Varying a minibinder against DNA-binding protein HB1

The target is DNA-binding protein HB1 from Actinomycetes: MSVNRTELIAAIADRSGLSKSDADKAIAALQEVLVDSLSKGEAVKITGLLSVERTERAARKGRNPRTGDEIEIPAGYGVKISAGSNLKKAVSNK

The starting minibinder is: MSDDELREIFLVLYEVAKKIIPDLFEGVSEEIFDRLFNRWVDLLEAGQADNFDIQENLIEVLLQQ

Predicted starting complex, target first:
């Protein structure tokens, strides 16, 4: 995972004109703002790109892939992504 | 936007979800992450990515191997 972050940092630095050090700091700050906002139940919308919000999930059953045993998946929080128009365009093969 | 750029955007959001509910993400391999990412991309391409819950889809990937 962290190796891929290095590539993201380089791409952001290149497109923005920031140093890699400053791009790294900006990404880290973005992630912390998202964590803080979602932990408070506040959605974050990046217009045209995507929005992110915390959801609540009900308990449900599944199977442990290692054993095949039925397991209970407890209720909890989730993070929902809703794609915006620019993101949808980026994947629609145009 | 290239698949690499989409993957990097998804990784940022994945890490946010991981910080909020860390136990679910313990021990997730790069292979499992890529399967999760590909599920998101498939939904984007089908125009159905309005409600992608990262944790719910990760659970489904883990349960379906």
């Amino acid at each position: 995972m962290s190796v891929n972050r290095t590539e993201l940092i380089a791409a952001i630095a290149d497109r923005s004109g920031l140093s890699k050090s400053d791009a790294d700091k900006a990404i880290a700050a973005l992630q912390e703002v998202l964590v803080d906002s979602l932990s408070k139940g506040e959605a974050v919308k990046i217009t045209g790109l995507l929005s992110v919000e915390r959801t609540e999930r009900a308990a449900r059953k599944g199977r442990n892939p290692r054993t095949g045993d039925e397991i209970e998946i407890p209720a909890g929080y989730g993070v929902k992504i809703s794609a915006g128009s620019n993101l949808k365009k980026a994947v629609s093969n145009k | 936007m290239s698949d690499d750029e989409l993957r990097e955007i998804f990784l940022v959001l994945y890490e946010v979800a991981k910080k909020i509910i860390p136990d679910l993400f313990e021990g997730v391999s790069e292979e499992i992450f890529d399967r999760l990412f590909n599920r998101w991309v498939d939904l984007l391409e089908a125009g159905q990515a309005d409600n992608f819950d990262i944790q719910e889809n990760l659970i489904e990937v883990l349960l379906q191997q």

All structures and outcomes here are computed predictions, and none has been measured in an experiment.

What happens on changing the binder's arginine 7 to serine and asparagine 51 to glutamate? Arg7 has no stable target contact, while Asn51 hydrogen-bonds to target Lys80. The modelled interface deteriorates sharply, and the starting design remains the current lead. The variant cannot be placed reliably, so its contacts offer no explanation.

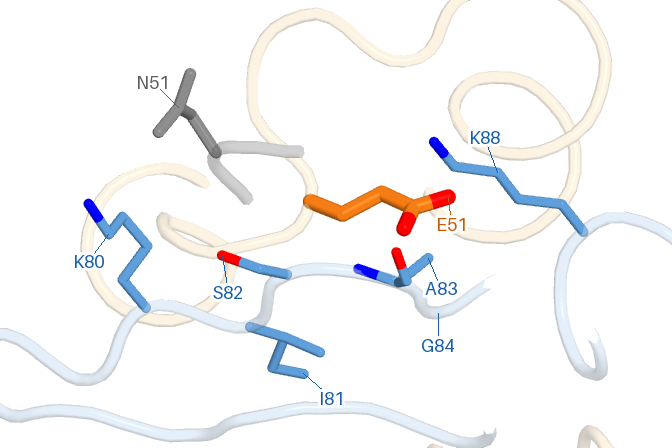
Asparagine 51 to glutamate, overlaid on the earlier pose near target Lys80 and Ser82, with the old side chain gray, the new one orange and target residues blue. Dashes in these pictures mark polar contacts in a single prediction; the text counts only contacts that most of the models share.

How does the binder fare with arginine 7 to asparagine, valine 12 to tyrosine and leucine 13 to valine? Val12 meets target Gln31, and Leu13 rests against target Leu50 and Ile81. This step is computed to be strongly unfavorable. No dependable pose emerges; crowding at position 12 or a gap at 13 might be responsible.

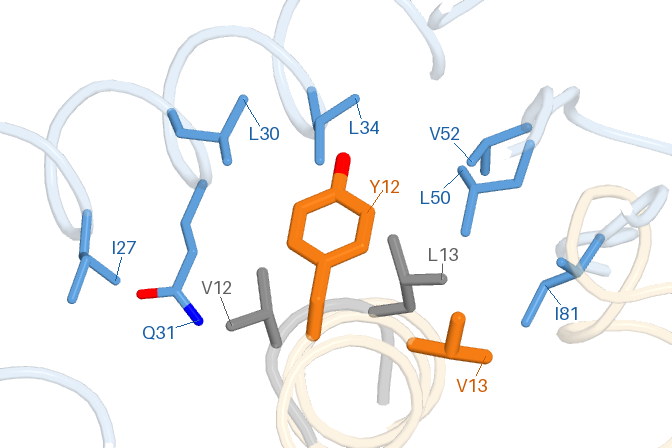
Valine 12 to tyrosine and leucine 13 to valine, overlaid on the earlier pose near target Gln31, Leu50 and Ile81.

What about tyrosine 14 to serine, tryptophan 40 to valine and leucine 63 to aspartate? Tyr14 has no regular target partner, but Trp40 touches target Leu87 and Leu63 touches target Ile71. The modelled interface deteriorates severely. The binder's placement becomes uncertain, plausibly because so much nonpolar surface disappears at once.

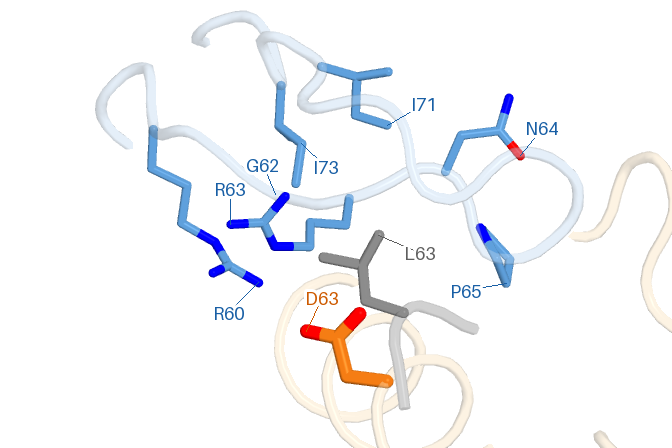
Leucine 63 to aspartate, overlaid on the earlier pose near target Gly62 and Ile71.

What follows from leucine 13 to tyrosine, isoleucine 54 to leucine and glutamine 55 to asparagine? Leu13 and Ile54 both touch target Ile81, and Gln55 hydrogen-bonds to the backbone of target Val79. The combination is computed to be unfavorable. Tyr13 additionally reaches target Leu34 and Val52, Leu54 shifts its packing to target Val79, and Asn55 keeps the hydrogen bond. The new shapes may fit this hydrophobic patch less well despite their reach.

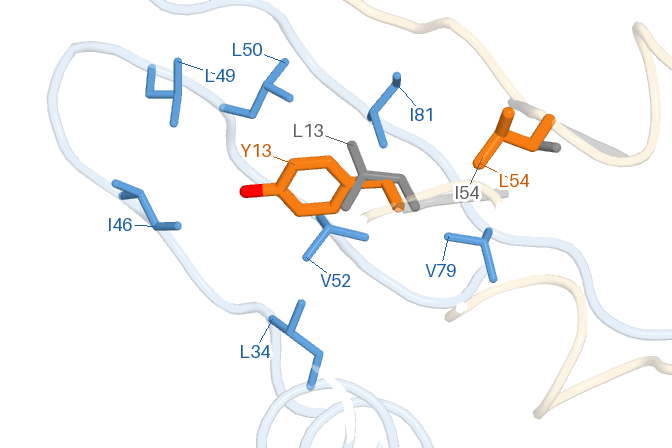
Leucine 13 to tyrosine and isoleucine 54 to leucine, among target Leu34, Leu50, Val79 and Ile81.

How do methionine 1 to glutamine and isoleucine 9 to valine compare? Met1 lies against target Leu87, and Ile9 grazes target Leu50. The modelled interface deteriorates, leaving the starting design in place. Val9 still grazes its partner, but Gln1 only brushes target Arg15, so the loss of a nonpolar contact may contribute.

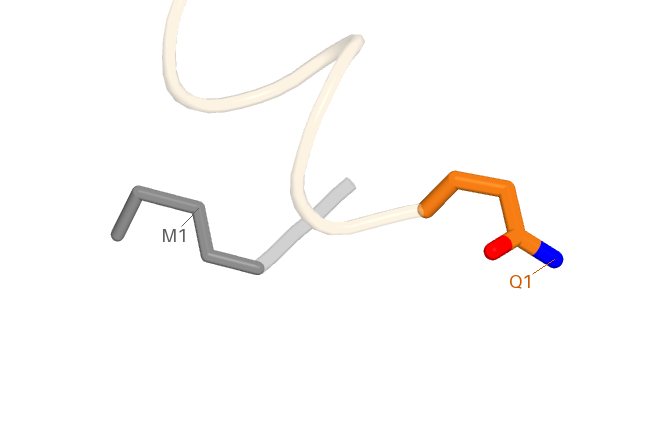
Methionine 1 to glutamine, with the old binder overlaid on the new pose and no target residue near enough to draw.

What comes of leucine 6 to isoleucine and isoleucine 20 to methionine? Leu6 touches target Val91, and Ile20 sits against target Val35 and Leu38. The modelled interface improves, and this variant becomes the current lead. Both positions keep their partners, while Met20 also reaches target Arg54 and Val79. Fuller packing is a likely reason, though neither replacement is tested alone.

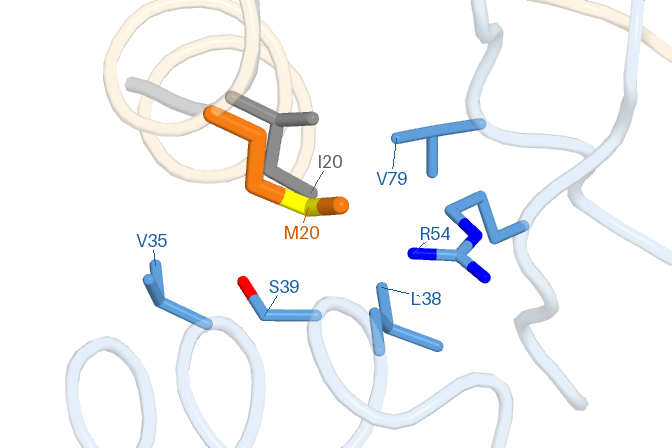
Isoleucine 20 to methionine, beside target Val35, Leu38, Arg54 and Val79.

What if aspartate 4 to serine and glutamate 8 to glycine accompany methionine 20 to isoleucine? Both acidic residues touch target Glu7, with Glu8 also meeting target Asn4, Arg5 and Leu8. The step is computed to be about neutral and is not carried forward. Ser4 hydrogen-bonds to target Glu7, Gly8 makes little contact, and Ile20 gives up methionine's extra reach. Reduced charge repulsion may offset the lost packing.

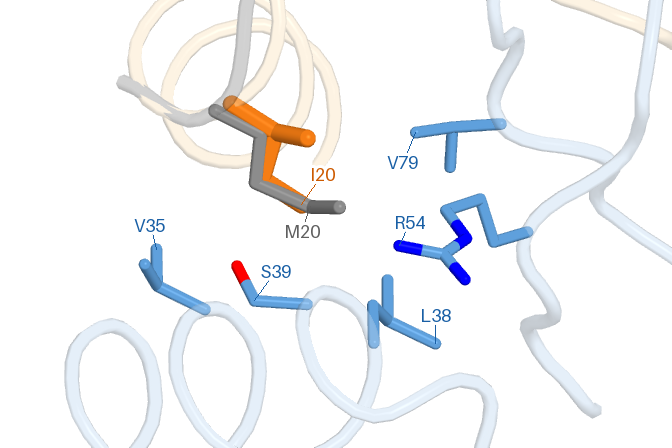
Methionine 20 to isoleucine, beside target Val35, Leu38, Arg54 and Val79.

How does the current lead respond to methionine 20 to arginine and asparagine 51 to tyrosine? Met20 occupies the patch around target Val35, and Asn51 bonds to target Lys80. The pair is computed to be highly unfavorable. The binder adopts another pose, with Arg20 bonding to the backbone of target Ala75 and Tyr51 lacking a steady partner. A charge probably suits the nonpolar patch poorly, although the lost asparagine bond may also matter.

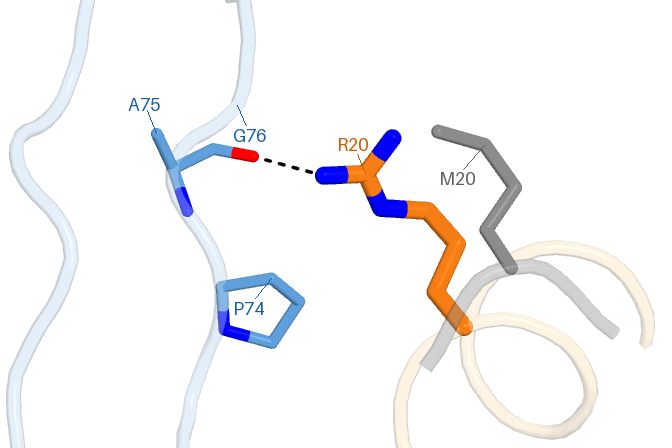
Methionine 20 to arginine, with the old binder overlaid on the new pose near target Pro74, Ala75 and Gly76.

What is the effect of glutamate 8 to glycine, lysine 19 to glutamate and glutamine 55 to asparagine? Glu8 lies along the target's first helix, Lys19 pairs with target Glu32, and Gln55 contacts target Arg57, Gly78 and Val79. The modelled interface holds roughly level, so the current lead stays. Gly8 loses most contact and Glu19 lacks the salt bridge, but Asn55 still bonds to target Val79. A new salt bridge from binder Glu5 to target Arg15 may help compensate.

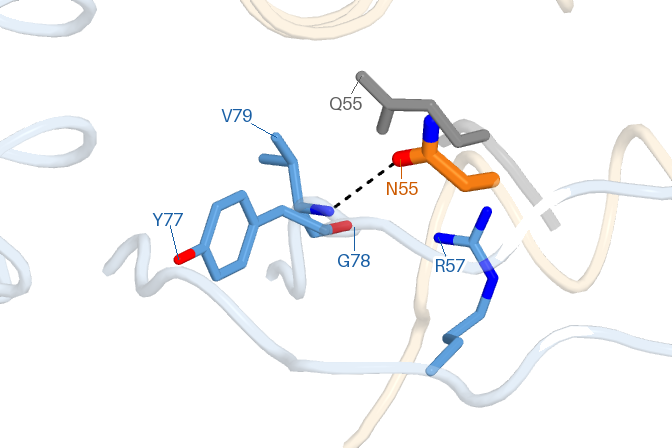
Glutamine 55 to asparagine, near target Arg57, Gly78 and Val79.

Where do methionine 20 to isoleucine, isoleucine 21 to aspartate and valine 41 to arginine take the design? Met20 covers its usual patch, Ile21 rests on target Tyr77, and Val41 skims target Val91. This step is computed to be favorable, and all three replacements enter the current lead. Ile20 now retains all of methionine's partners, while Arg41 has no lasting target contact. Asp21 forms a salt bridge with target Arg57 and bonds to the backbone of target Tyr77, a plausible but unisolated source of the gain.

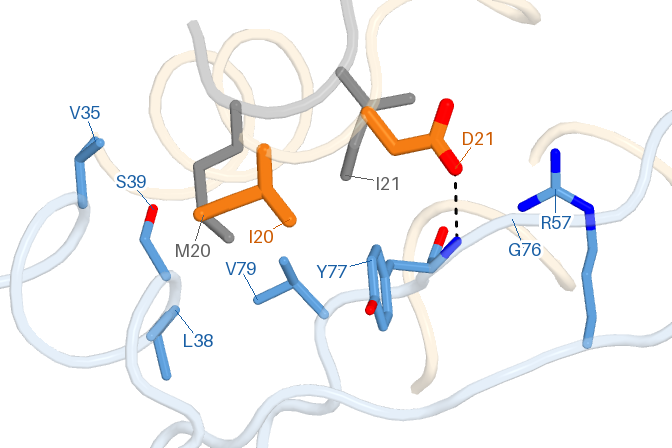
Methionine 20 to isoleucine and isoleucine 21 to aspartate, near target Val35, Leu38, Arg57 and Tyr77.

What happens with glutamate 8 to glycine, glutamine 55 to aspartate and isoleucine 59 to leucine? Glu8 still meets the target's first helix, Gln55 bonds to target Val79, and Ile59 touches target Arg60 and Ile73. The modelled interface deteriorates greatly. Asp55 touches target Arg57 but loses the hydrogen bond, and Leu59 finds no steady partner. Since Gly8 appears in neutral steps, the other two are likelier causes; aspartate lacks the side-chain hydrogen bond donor that glutamine and asparagine share.

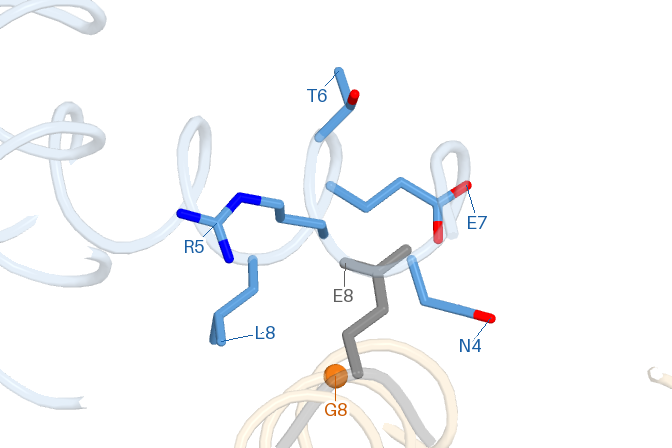
Glutamate 8 to glycine, near target Asn4, Arg5, Glu7 and Leu8.

How about arginine 41 to glutamate with phenylalanine 52 to isoleucine? Arg41 has no fixed target partner, and Phe52 pairs backbone to backbone with target Ile81. Together they are computed to be very unfavorable. Ile52 keeps that pairing and Glu41 gains a salt bridge to target Lys94, but binder Ala49 loses its backbone bond to target Ala83. The branched isoleucine might disturb how the binder's short strand sits.

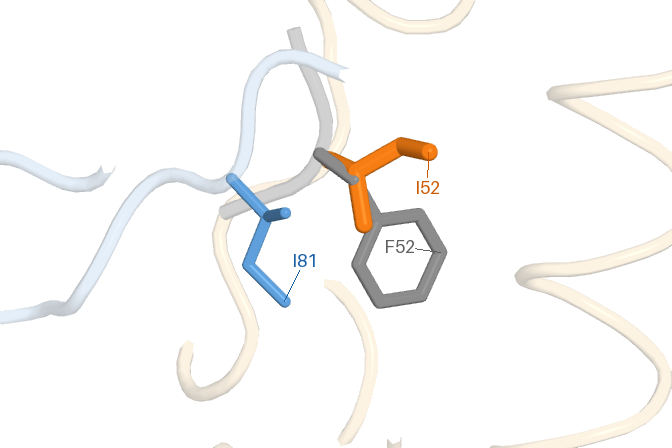
Phenylalanine 52 to isoleucine, beside target Ile81.

What does glutamate 8 to glycine do alongside aspartate 23 to lysine? Glu8 contacts target Glu7 and its neighbors, while Asp23 only brushes target Pro74. Here the modelled interface improves, and the current lead takes on both replacements. Lys23 lies against target Pro74 and bonds to the backbone of target Ala75. Gly8 makes little contact, binder Arg7 bonds to target Asn4, and binder Asp21 loses its salt bridge. Earlier steps containing Gly8 bring no gain, which suggests that lysine's reach helps without proving it.

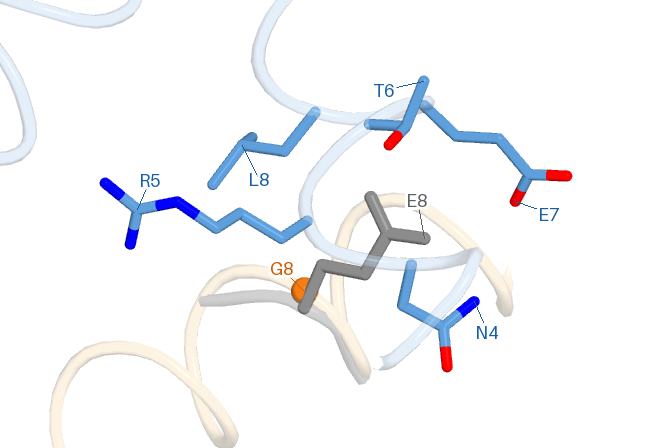
Glutamate 8 to glycine, beside target Asn4, Arg5, Glu7 and Leu8.

What results from arginine 7 to proline, glutamine 64 to alanine and glutamine 65 to isoleucine? Arg7 bonds to target Asn4, while the glutamines lightly touch target Arg66 and Asn64, respectively. The step is computed to be strongly unfavorable. No trustworthy pose is found, possibly because proline disrupts the binder's first helix.

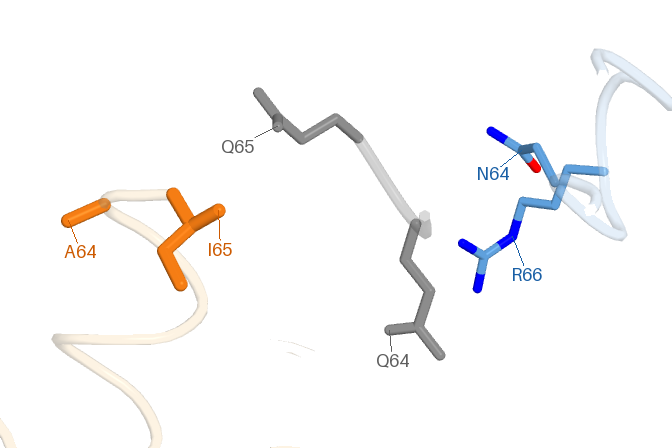
Glutamine 64 to alanine and glutamine 65 to isoleucine, overlaid on the earlier pose near target Asn64 and Arg66.

How do leucine 13 to methionine, glutamine 48 to tyrosine and aspartate 50 to tryptophan fare? Leu13 touches target Ile81, Gln48 has no consistent target contact, and Asp50 forms a salt bridge with target Lys88. The modelled interface deteriorates. Met13 extends to target Leu34, Leu50 and Val52, Tyr48 remains unengaged, and Trp50 keeps only a backbone bond to target Ser82. Losing the charge pair may outweigh any added packing.

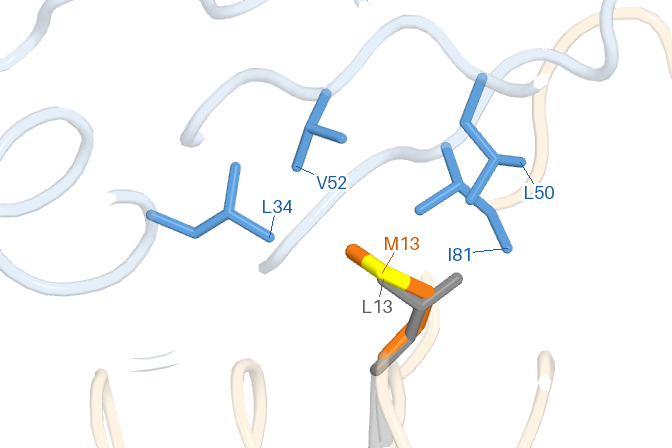
Leucine 13 to methionine, among target Leu34, Leu50, Val52 and Ile81.

What about glutamate 5 to valine and aspartate 21 to leucine? Glu5 pairs with target Arg15, and Asp21 bonds to the backbone of target Tyr77. These replacements are computed to be highly unfavorable. Both polar links vanish, although Leu21 still touches the tyrosine, and binder Ile20 loses target Arg54 and Val79. Either link may help seat the binder's first helix and the loop after it.

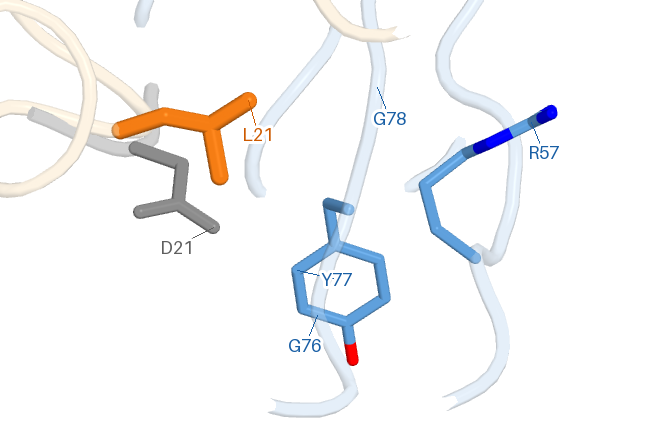
Aspartate 21 to leucine, near target Arg57 and Tyr77.

And if aspartate 21 to leucine comes with leucine 44 to histidine? Asp21 holds target Tyr77, while Leu44 nestles against target Leu87 and Val91. The modelled interface again deteriorates sharply. Leu21 makes only glancing contact, His44 trades target Leu87 for Lys88, and binder Ile20 loses much of its packing. Both Leu21 variants loosen Ile20, hinting that aspartate steadies this region, although earlier leads manage with isoleucine at 21.

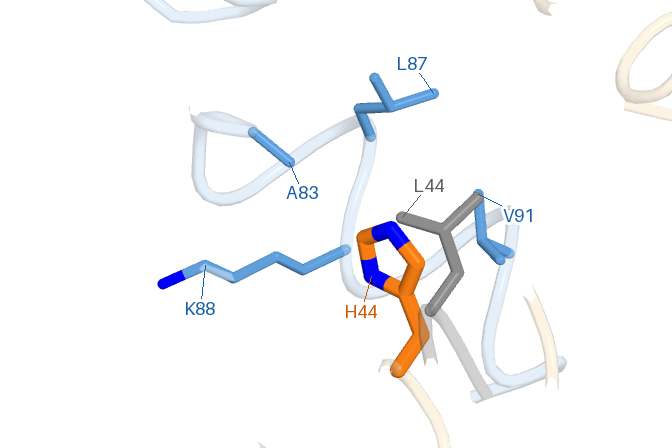
Leucine 44 to histidine, near target Leu87, Lys88 and Val91.

The best design of the series is the current lead that acquired Gly8 and Lys23: MSDDEIRGIFLVLYEVAKKIDPKLFEGVSEEIFDRLFNRWRDLLEAGQADNFDIQENLIEVLLQQ

It differs from the start by leucine 6 to isoleucine, glutamate 8 to glycine, isoleucine 21 to aspartate, aspartate 23 to lysine and valine 41 to arginine. Its interface is confidently modelled and computed to be far more favorable than the starting one.

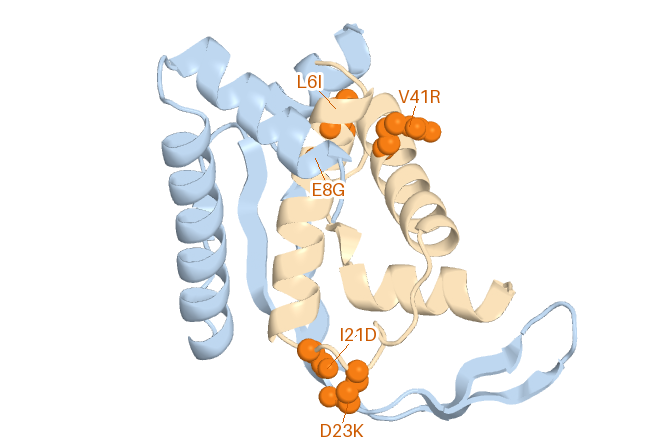
The whole final complex, with the target pale blue, the binder pale orange and the side chains that differ from the start as orange spheres.

Against this target, the predictions favor hydrophobic packing around a short stretch of backbone pairing. Binder Ala49, Phe52 and Ile54 bond to the backbones of target Ala83, Ile81 and Val79. Binder Phe10 and Leu13 cover target Ile81, binder Val16 and Ile20 cover the patch around target Val35, and binder Ile6, Trp40 and Leu44 cover target Leu87 and Val91. Position 20 accepts isoleucine or methionine, whereas every variant replacing Leu13 ranks lower, even when it touches more of the target.

Around that core, the predictions favor polar side chains with matching partners: binder Glu5, Asp50 and Glu56 opposite target Arg15, Lys88 and Arg60, and binder Asn51 beside target Lys80. Binder Asp21, Lys23 and an amide at 55 supply hydrogen bonds to the target's backbone, while position 8 can do without a side chain.

The predictions disfavor charged or polar residues at binder positions 20, 44 and 63, proline within the first helix, isoleucine in place of Phe52, and nonpolar replacements for the paired acids at 5, 21 and 50. Because every step combines replacements, these preferences are inferred from groups of changes.